A binder for this site on the L7Ae/L30e/S12e/Gadd45 family protein of Staphylococcus auricularis must accommodate two kinds of chemistry at once: nonpolar groups that favor burial, and neighboring charges that need water or a polar partner.

The target sequence is: MMDTKIQNFLGLAMRARKVKSGESVILTDIKKQRIKLVIVAEDAAENTQKLMRNKCASYRIPIRIYGTRDALGQALGKAEAVNIGLTDQGFATKLMSMIDEYRKE

The starting binder, a helical miniprotein of 67 residues, is: DEEFEEEVEEYMESIEDTLEVFVEVLEELANGAGSAEILMEQLEMLLDLIEDHLEDLNEVIYEYLNQ

The binder's first helix meets target Arg15, Ala16, Lys18 and Asp88, while its second crosses target Lys5, Phe9, Leu12, Gly90 and Phe91. Plausible as they may be, all structures and binding effects here are computed, not measured. Every replacement is made in the binder, and each mutant is built from and compared with the current lead, initially the starting design.

The first mutant changes serine 14 to tyrosine, glutamate 28 to tyrosine and isoleucine 38 to histidine. Ser14 hydrogen-bonds to target Asp88, Glu28 forms a salt bridge with target Arg15, and Ile38 grazes target Asn8. According to the structural model, the combination greatly decreases binding. No reliable complex emerges, so no single replacement can be blamed.

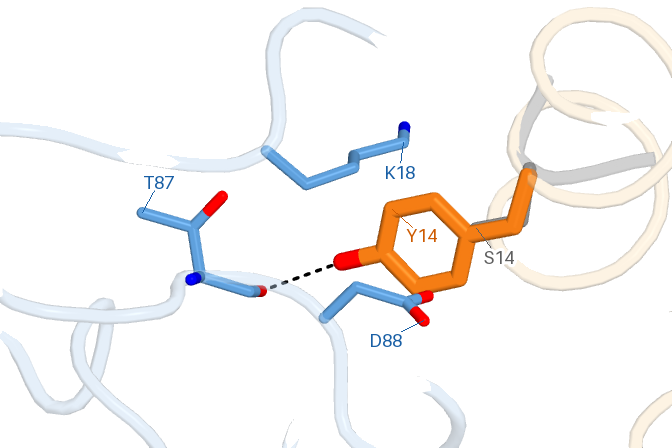
Serine 14 to tyrosine near target Lys18, Thr87 and Asp88, with the old side chain gray, the new one orange and target residues blue. Dashes in these pictures mark polar contacts in a single prediction; only those that persist from model to model count as bonds in the text.

On the second helix, glutamate 41 to aspartate joins glutamine 42 to methionine and aspartate 52 to leucine. Glu41 rests against target Lys5 in a salt bridge, Gln42 lies on target Leu12, and Asp52 has no steady partner. Binding is expected to increase, and this mutant becomes the current lead. Asp41 only brushes Lys5, but Met42 contacts target Asn8 and Leu12, and Leu52 covers target Gly90. Added nonpolar contact may outweigh the lost ion pair, though the credit cannot be divided.

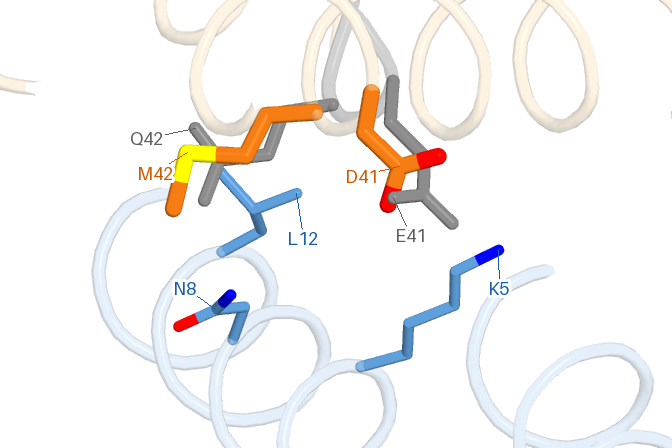
Glutamine 42 to methionine and glutamate 41 to aspartate, with target Lys5, Asn8 and Leu12.

Leucine 46 to tyrosine alters a side chain nestled against target Leu12. Once it is introduced, the predicted interaction weakens sharply. The binder has no dependable placement, suggesting that a large ring with a hydroxyl does not fit this space.

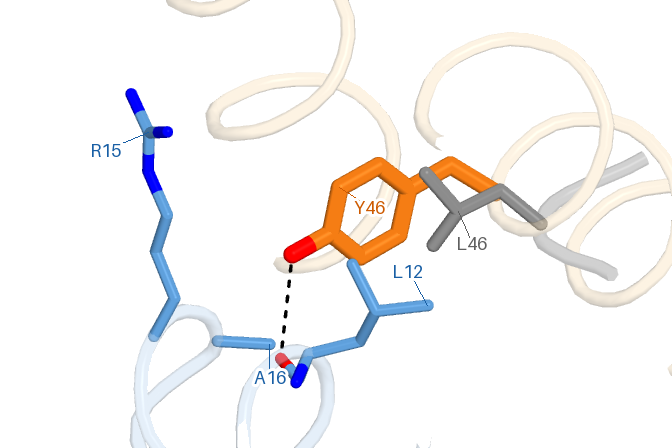
Leucine 46 to tyrosine, with target Leu12, Arg15 and Ala16.

Another mutant combines serine 14 to asparagine, leucine 49 to tyrosine and leucine 52 to proline. Ser14 bonds to target Asp88, Leu49 touches target Phe9, Gly90, Phe91 and Lys94, and Leu52 shares Gly90. Carrying these, the design is probably a far weaker binder than the current lead. Its position on the target becomes uncertain; proline may disrupt the helix or tyrosine crowd the interface.

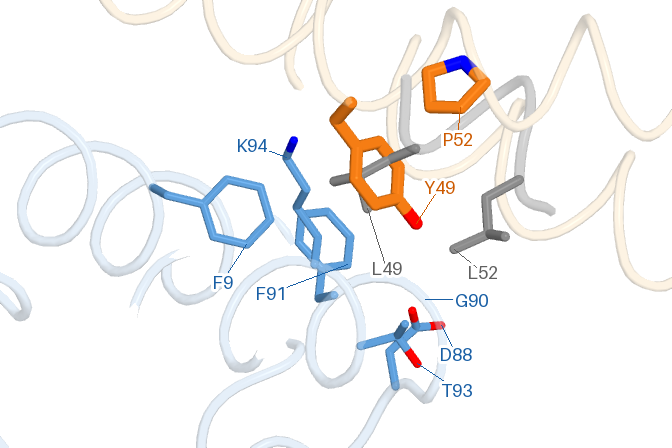
Leucine 49 to tyrosine and leucine 52 to proline, with target Phe9, Gly90, Phe91 and Lys94.

Glutamate 16 to alanine trims a first-helix residue with no lasting target contact. In the model, binding is essentially unaffected, and the lead stays. Alanine also touches nothing, as befits a position outside the interface.

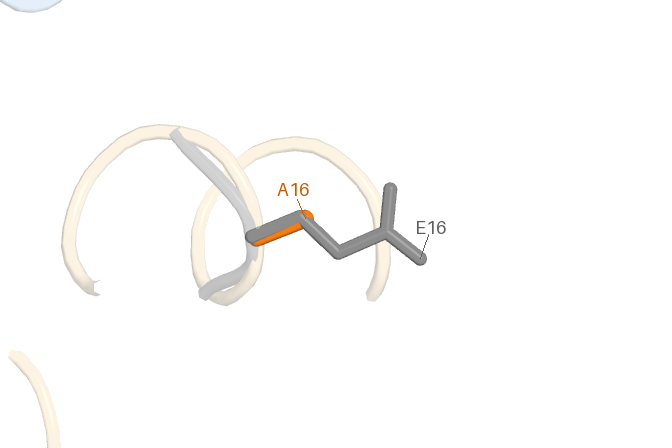
Glutamate 16 to alanine, with no target residue close enough to be drawn.

Valine 25 to aspartate comes with leucine 46 to glutamine and leucine 52 to arginine. Val25 skims target Leu12 and Arg15, while the leucines cover target Leu12 and Gly90, respectively. Binding is expected to fall far below that of the current lead. No convincing complex forms, plausibly because polar groups are costly to bury against nonpolar surface.

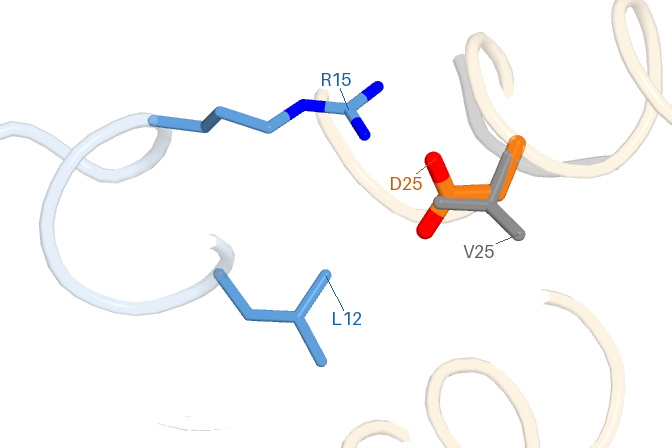
Valine 25 to aspartate, laid onto the earlier design's pose beside target Leu12 and Arg15.

Aspartate 17 to glycine, glutamate 20 to glutamine and leucine 46 to lysine span both helices. Asp17 pairs with target Arg17 and Lys18, Glu20 with the same arginine, and Leu46 leans on target Leu12. With these in place, the computed interaction weakens severely. The binding geometry is unresolved; lost salt bridges, a helix loosened by glycine and a buried charge are all possible causes.

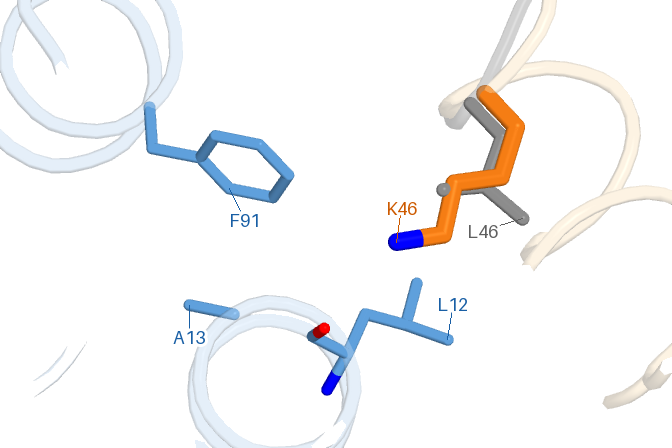
Leucine 46 to lysine, laid onto the earlier design's pose beside target Leu12, Ala13 and Phe91.

The next mutant changes valine 25 to serine, glutamate 28 to phenylalanine and aspartate 41 to glutamate. Val25 lightly touches target Leu12 and Arg15, Glu28 pairs with Arg15, and Asp41 brushes target Lys5. The result is probably a much weaker binder. Ser25 hydrogen-bonds to Arg15 and Glu41 rests on Lys5, but Phe28 finds no partner, and binder Asp48 loses a salt bridge to target Lys94. The new contacts apparently cannot repay the losses.

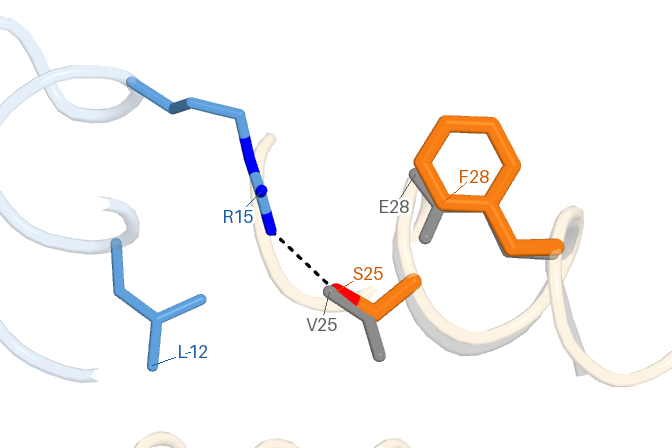
Valine 25 to serine and glutamate 28 to phenylalanine, with target Leu12 and Arg15.

Glutamate 24 to asparagine replaces another salt-bridge partner of target Arg15. The model leaves binding about the same, and the lead is unchanged. Asn24 scarcely reaches the arginine, so this bridge seems dispensable, perhaps because binder Glu28 remains.

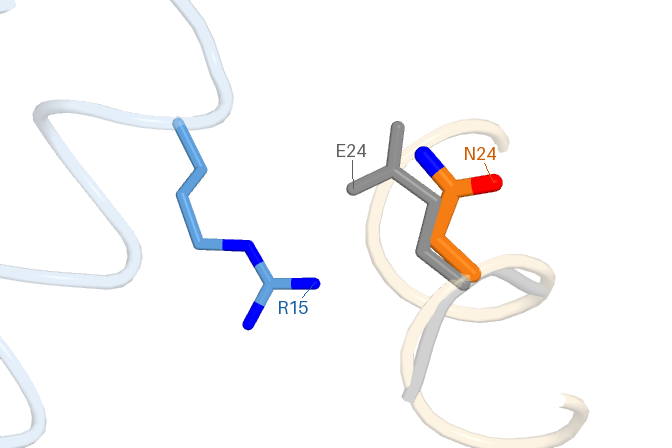
Glutamate 24 to asparagine, with target Arg15.

Leucine 49 to methionine concerns the residue set among target Phe9, Gly90, Phe91 and Lys94. Binding is expected to rise, making this mutant the current lead. Met49 keeps the same partners, while binder Met45 gains contact with target Leu12 and binder His53 with target Asp88 and Phe91. Binder Met42, Met45 and Asp48 lose target Asn8, Met98 and Lys94, respectively. The flexible, unbranched side chain may let the helix settle more snugly.

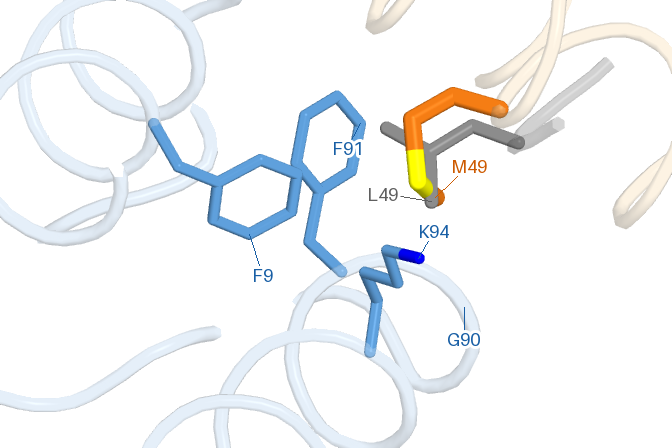
Leucine 49 to methionine, with target Phe9, Gly90, Phe91 and Lys94.

Aspartate 48 to glutamate lengthens a residue now without a steady partner. The predicted interaction persists much as before, and the replacement is not kept. Glu48 does form a salt bridge with target Lys94, but an exposed ion pair may gain little over hydration.

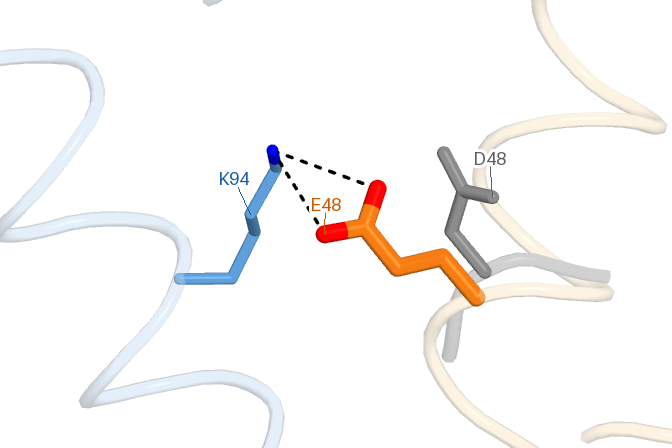
Aspartate 48 to glutamate, with target Lys94.

Glutamate 28 to aspartate shortens a side chain paired with target Arg15. Carrying it, the design is probably a weaker binder than the current lead. Asp28 keeps the charge but loses the contact, which suggests that reach matters here.

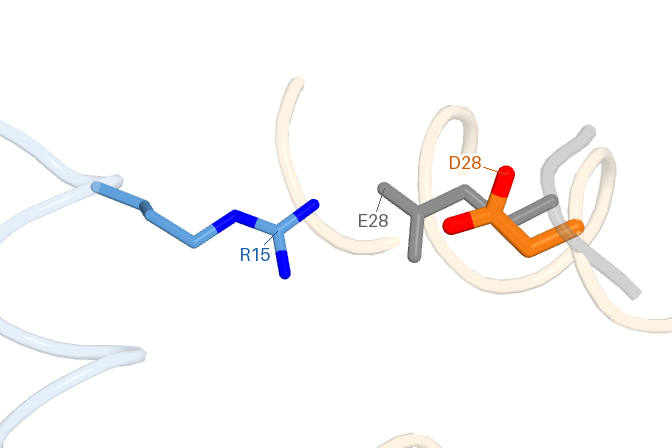
Glutamate 28 to aspartate, with target Arg15.

Glutamate 13 to leucine and glutamate 20 to lysine accompany histidine 53 to tyrosine. Glu13 grazes target Lys18, Glu20 pairs with target Arg17, and His53 hydrogen-bonds to target Asp88 while lying against it and Phe91. According to the model, binding hardly changes, so the lead stands. Leu13 and Lys20 make no steady contact, Tyr53 keeps the histidine's interactions and adds target Gly90, and binder Asp48 regains target Lys94. Tyrosine seems an adequate substitute, although gains and losses could be cancelling.

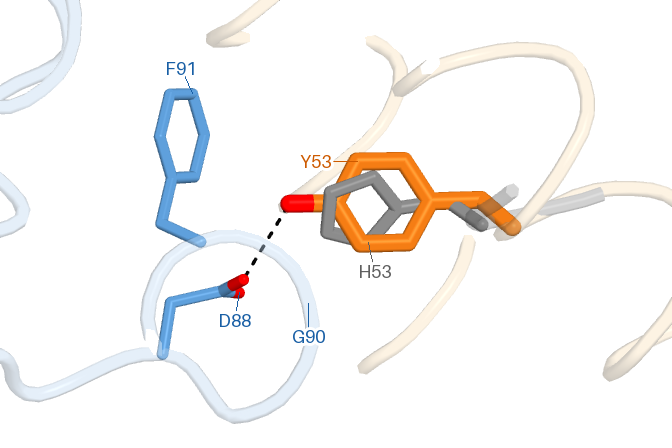
Histidine 53 to tyrosine, with target Asp88, Gly90 and Phe91.

Glutamate 20 to leucine, on its own, replaces a salt-bridge partner of target Arg17. Binding is expected to stay level with the current lead, which is retained. Leu20 has no lasting contact, implying that the bridge contributes little.

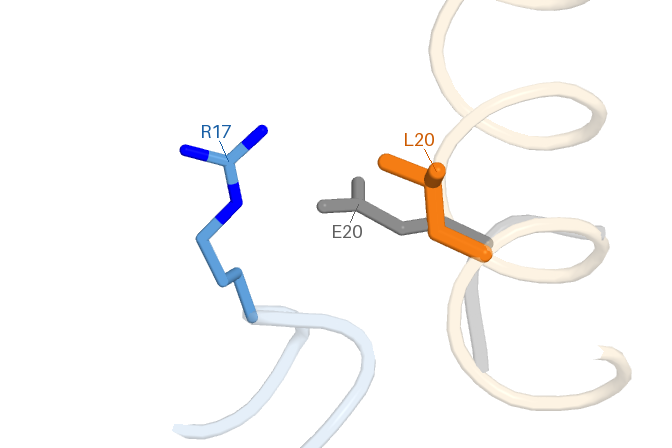
Glutamate 20 to leucine, with target Arg17.

Aspartate 56 to methionine alters a second-helix residue that makes no consistent target contact. Once it is introduced, the modelled interaction strengthens, and the mutant becomes the current lead. Met56 lies over target Gln89 and Gly90, while binder Met45 picks up target Lys5 and binder His53 picks up Gly90. Glycine leaves the backbone accessible, and a long nonpolar side chain likely extends the buried surface there.

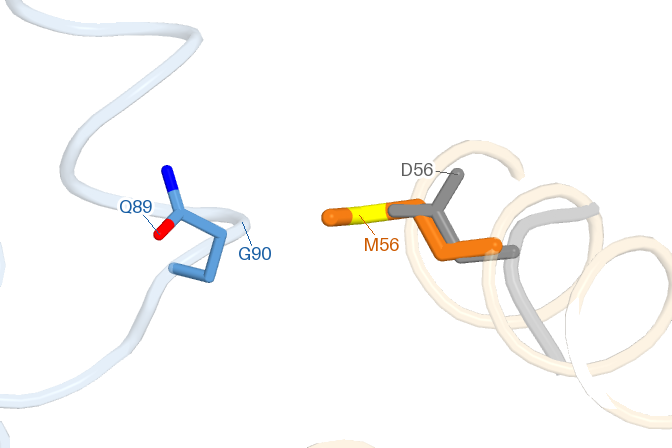
Aspartate 56 to methionine, with target Gln89 and Gly90.

Serine 14 to alanine removes the hydroxyl that bonds to target Asp88. The mutant probably binds much like the current lead, and is not adopted. Ala14 only skims target Lys18 and Asp88, so the hydrogen bond appears optional.

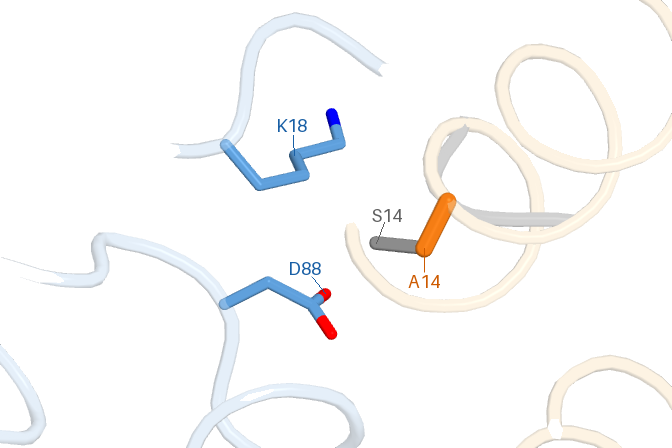
Serine 14 to alanine, with target Lys18 and Asp88.

Leucine 46 to threonine changes a residue seated on target Leu12. The structural model has binding decrease. Thr46 still touches Leu12 and binder Val21 now reaches it, but binder Met45 trades target Lys5 and Leu12 for Asn8. The smaller, more polar side chain probably fills the space less well.

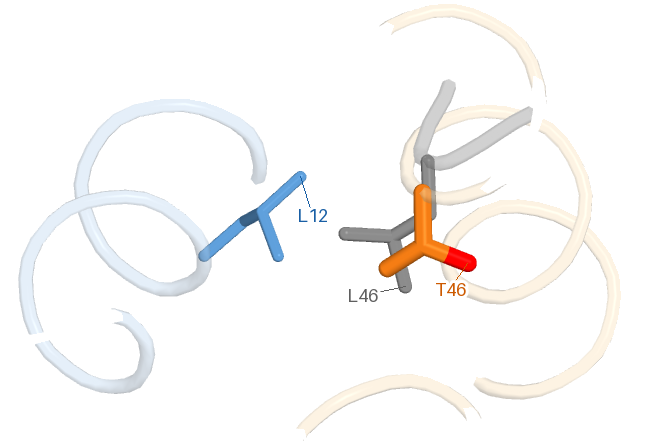
Leucine 46 to threonine, with target Leu12.

The best design overall carries Asp41, Met42, Met49, Leu52 and Met56. It is predicted to bind far better than the starting design, through a confidently modelled interface.

Its sequence is: DEEFEEEVEEYMESIEDTLEVFVEVLEELANGAGSAEILMDMLEMLLDMIELHLEMLNEVIYEYLNQ

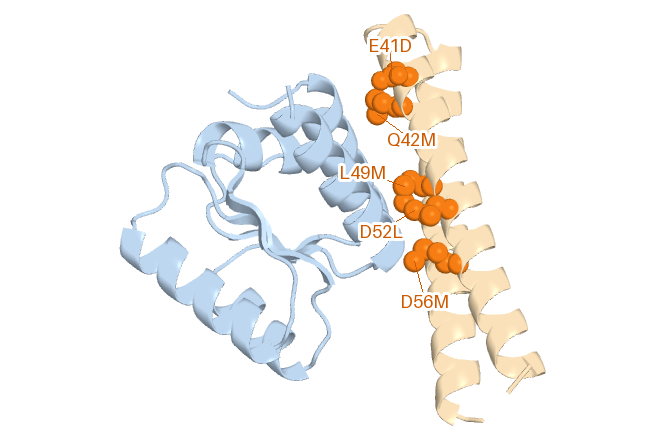
The final complex, with the target pale blue, the binder pale orange and side chains that differ from the start as orange spheres.

The predictions favor a nonpolar stripe along the binder's second helix: Met42, Met45 and Leu46 around target Leu12, Met49 against target Phe9 and Phe91, and Leu52 and Met56 over target Gly90. Binder position 53 suits a ring that can hydrogen-bond to target Asp88, whether histidine or, apparently, tyrosine. On the first helix, Val21 lies against target Arg15 and Ala16, and position 28 favors glutamate, long enough to reach Arg15. Binder Asp17 keeps its salt bridges, though its value is never tested alone, while the polar contacts at positions 14, 20, 24 and 48 appear individually optional. The predictions argue against bulky aromatic or polar residues at position 46, against shortening Glu28 and, less certainly, against proline or charge within the nonpolar stripe.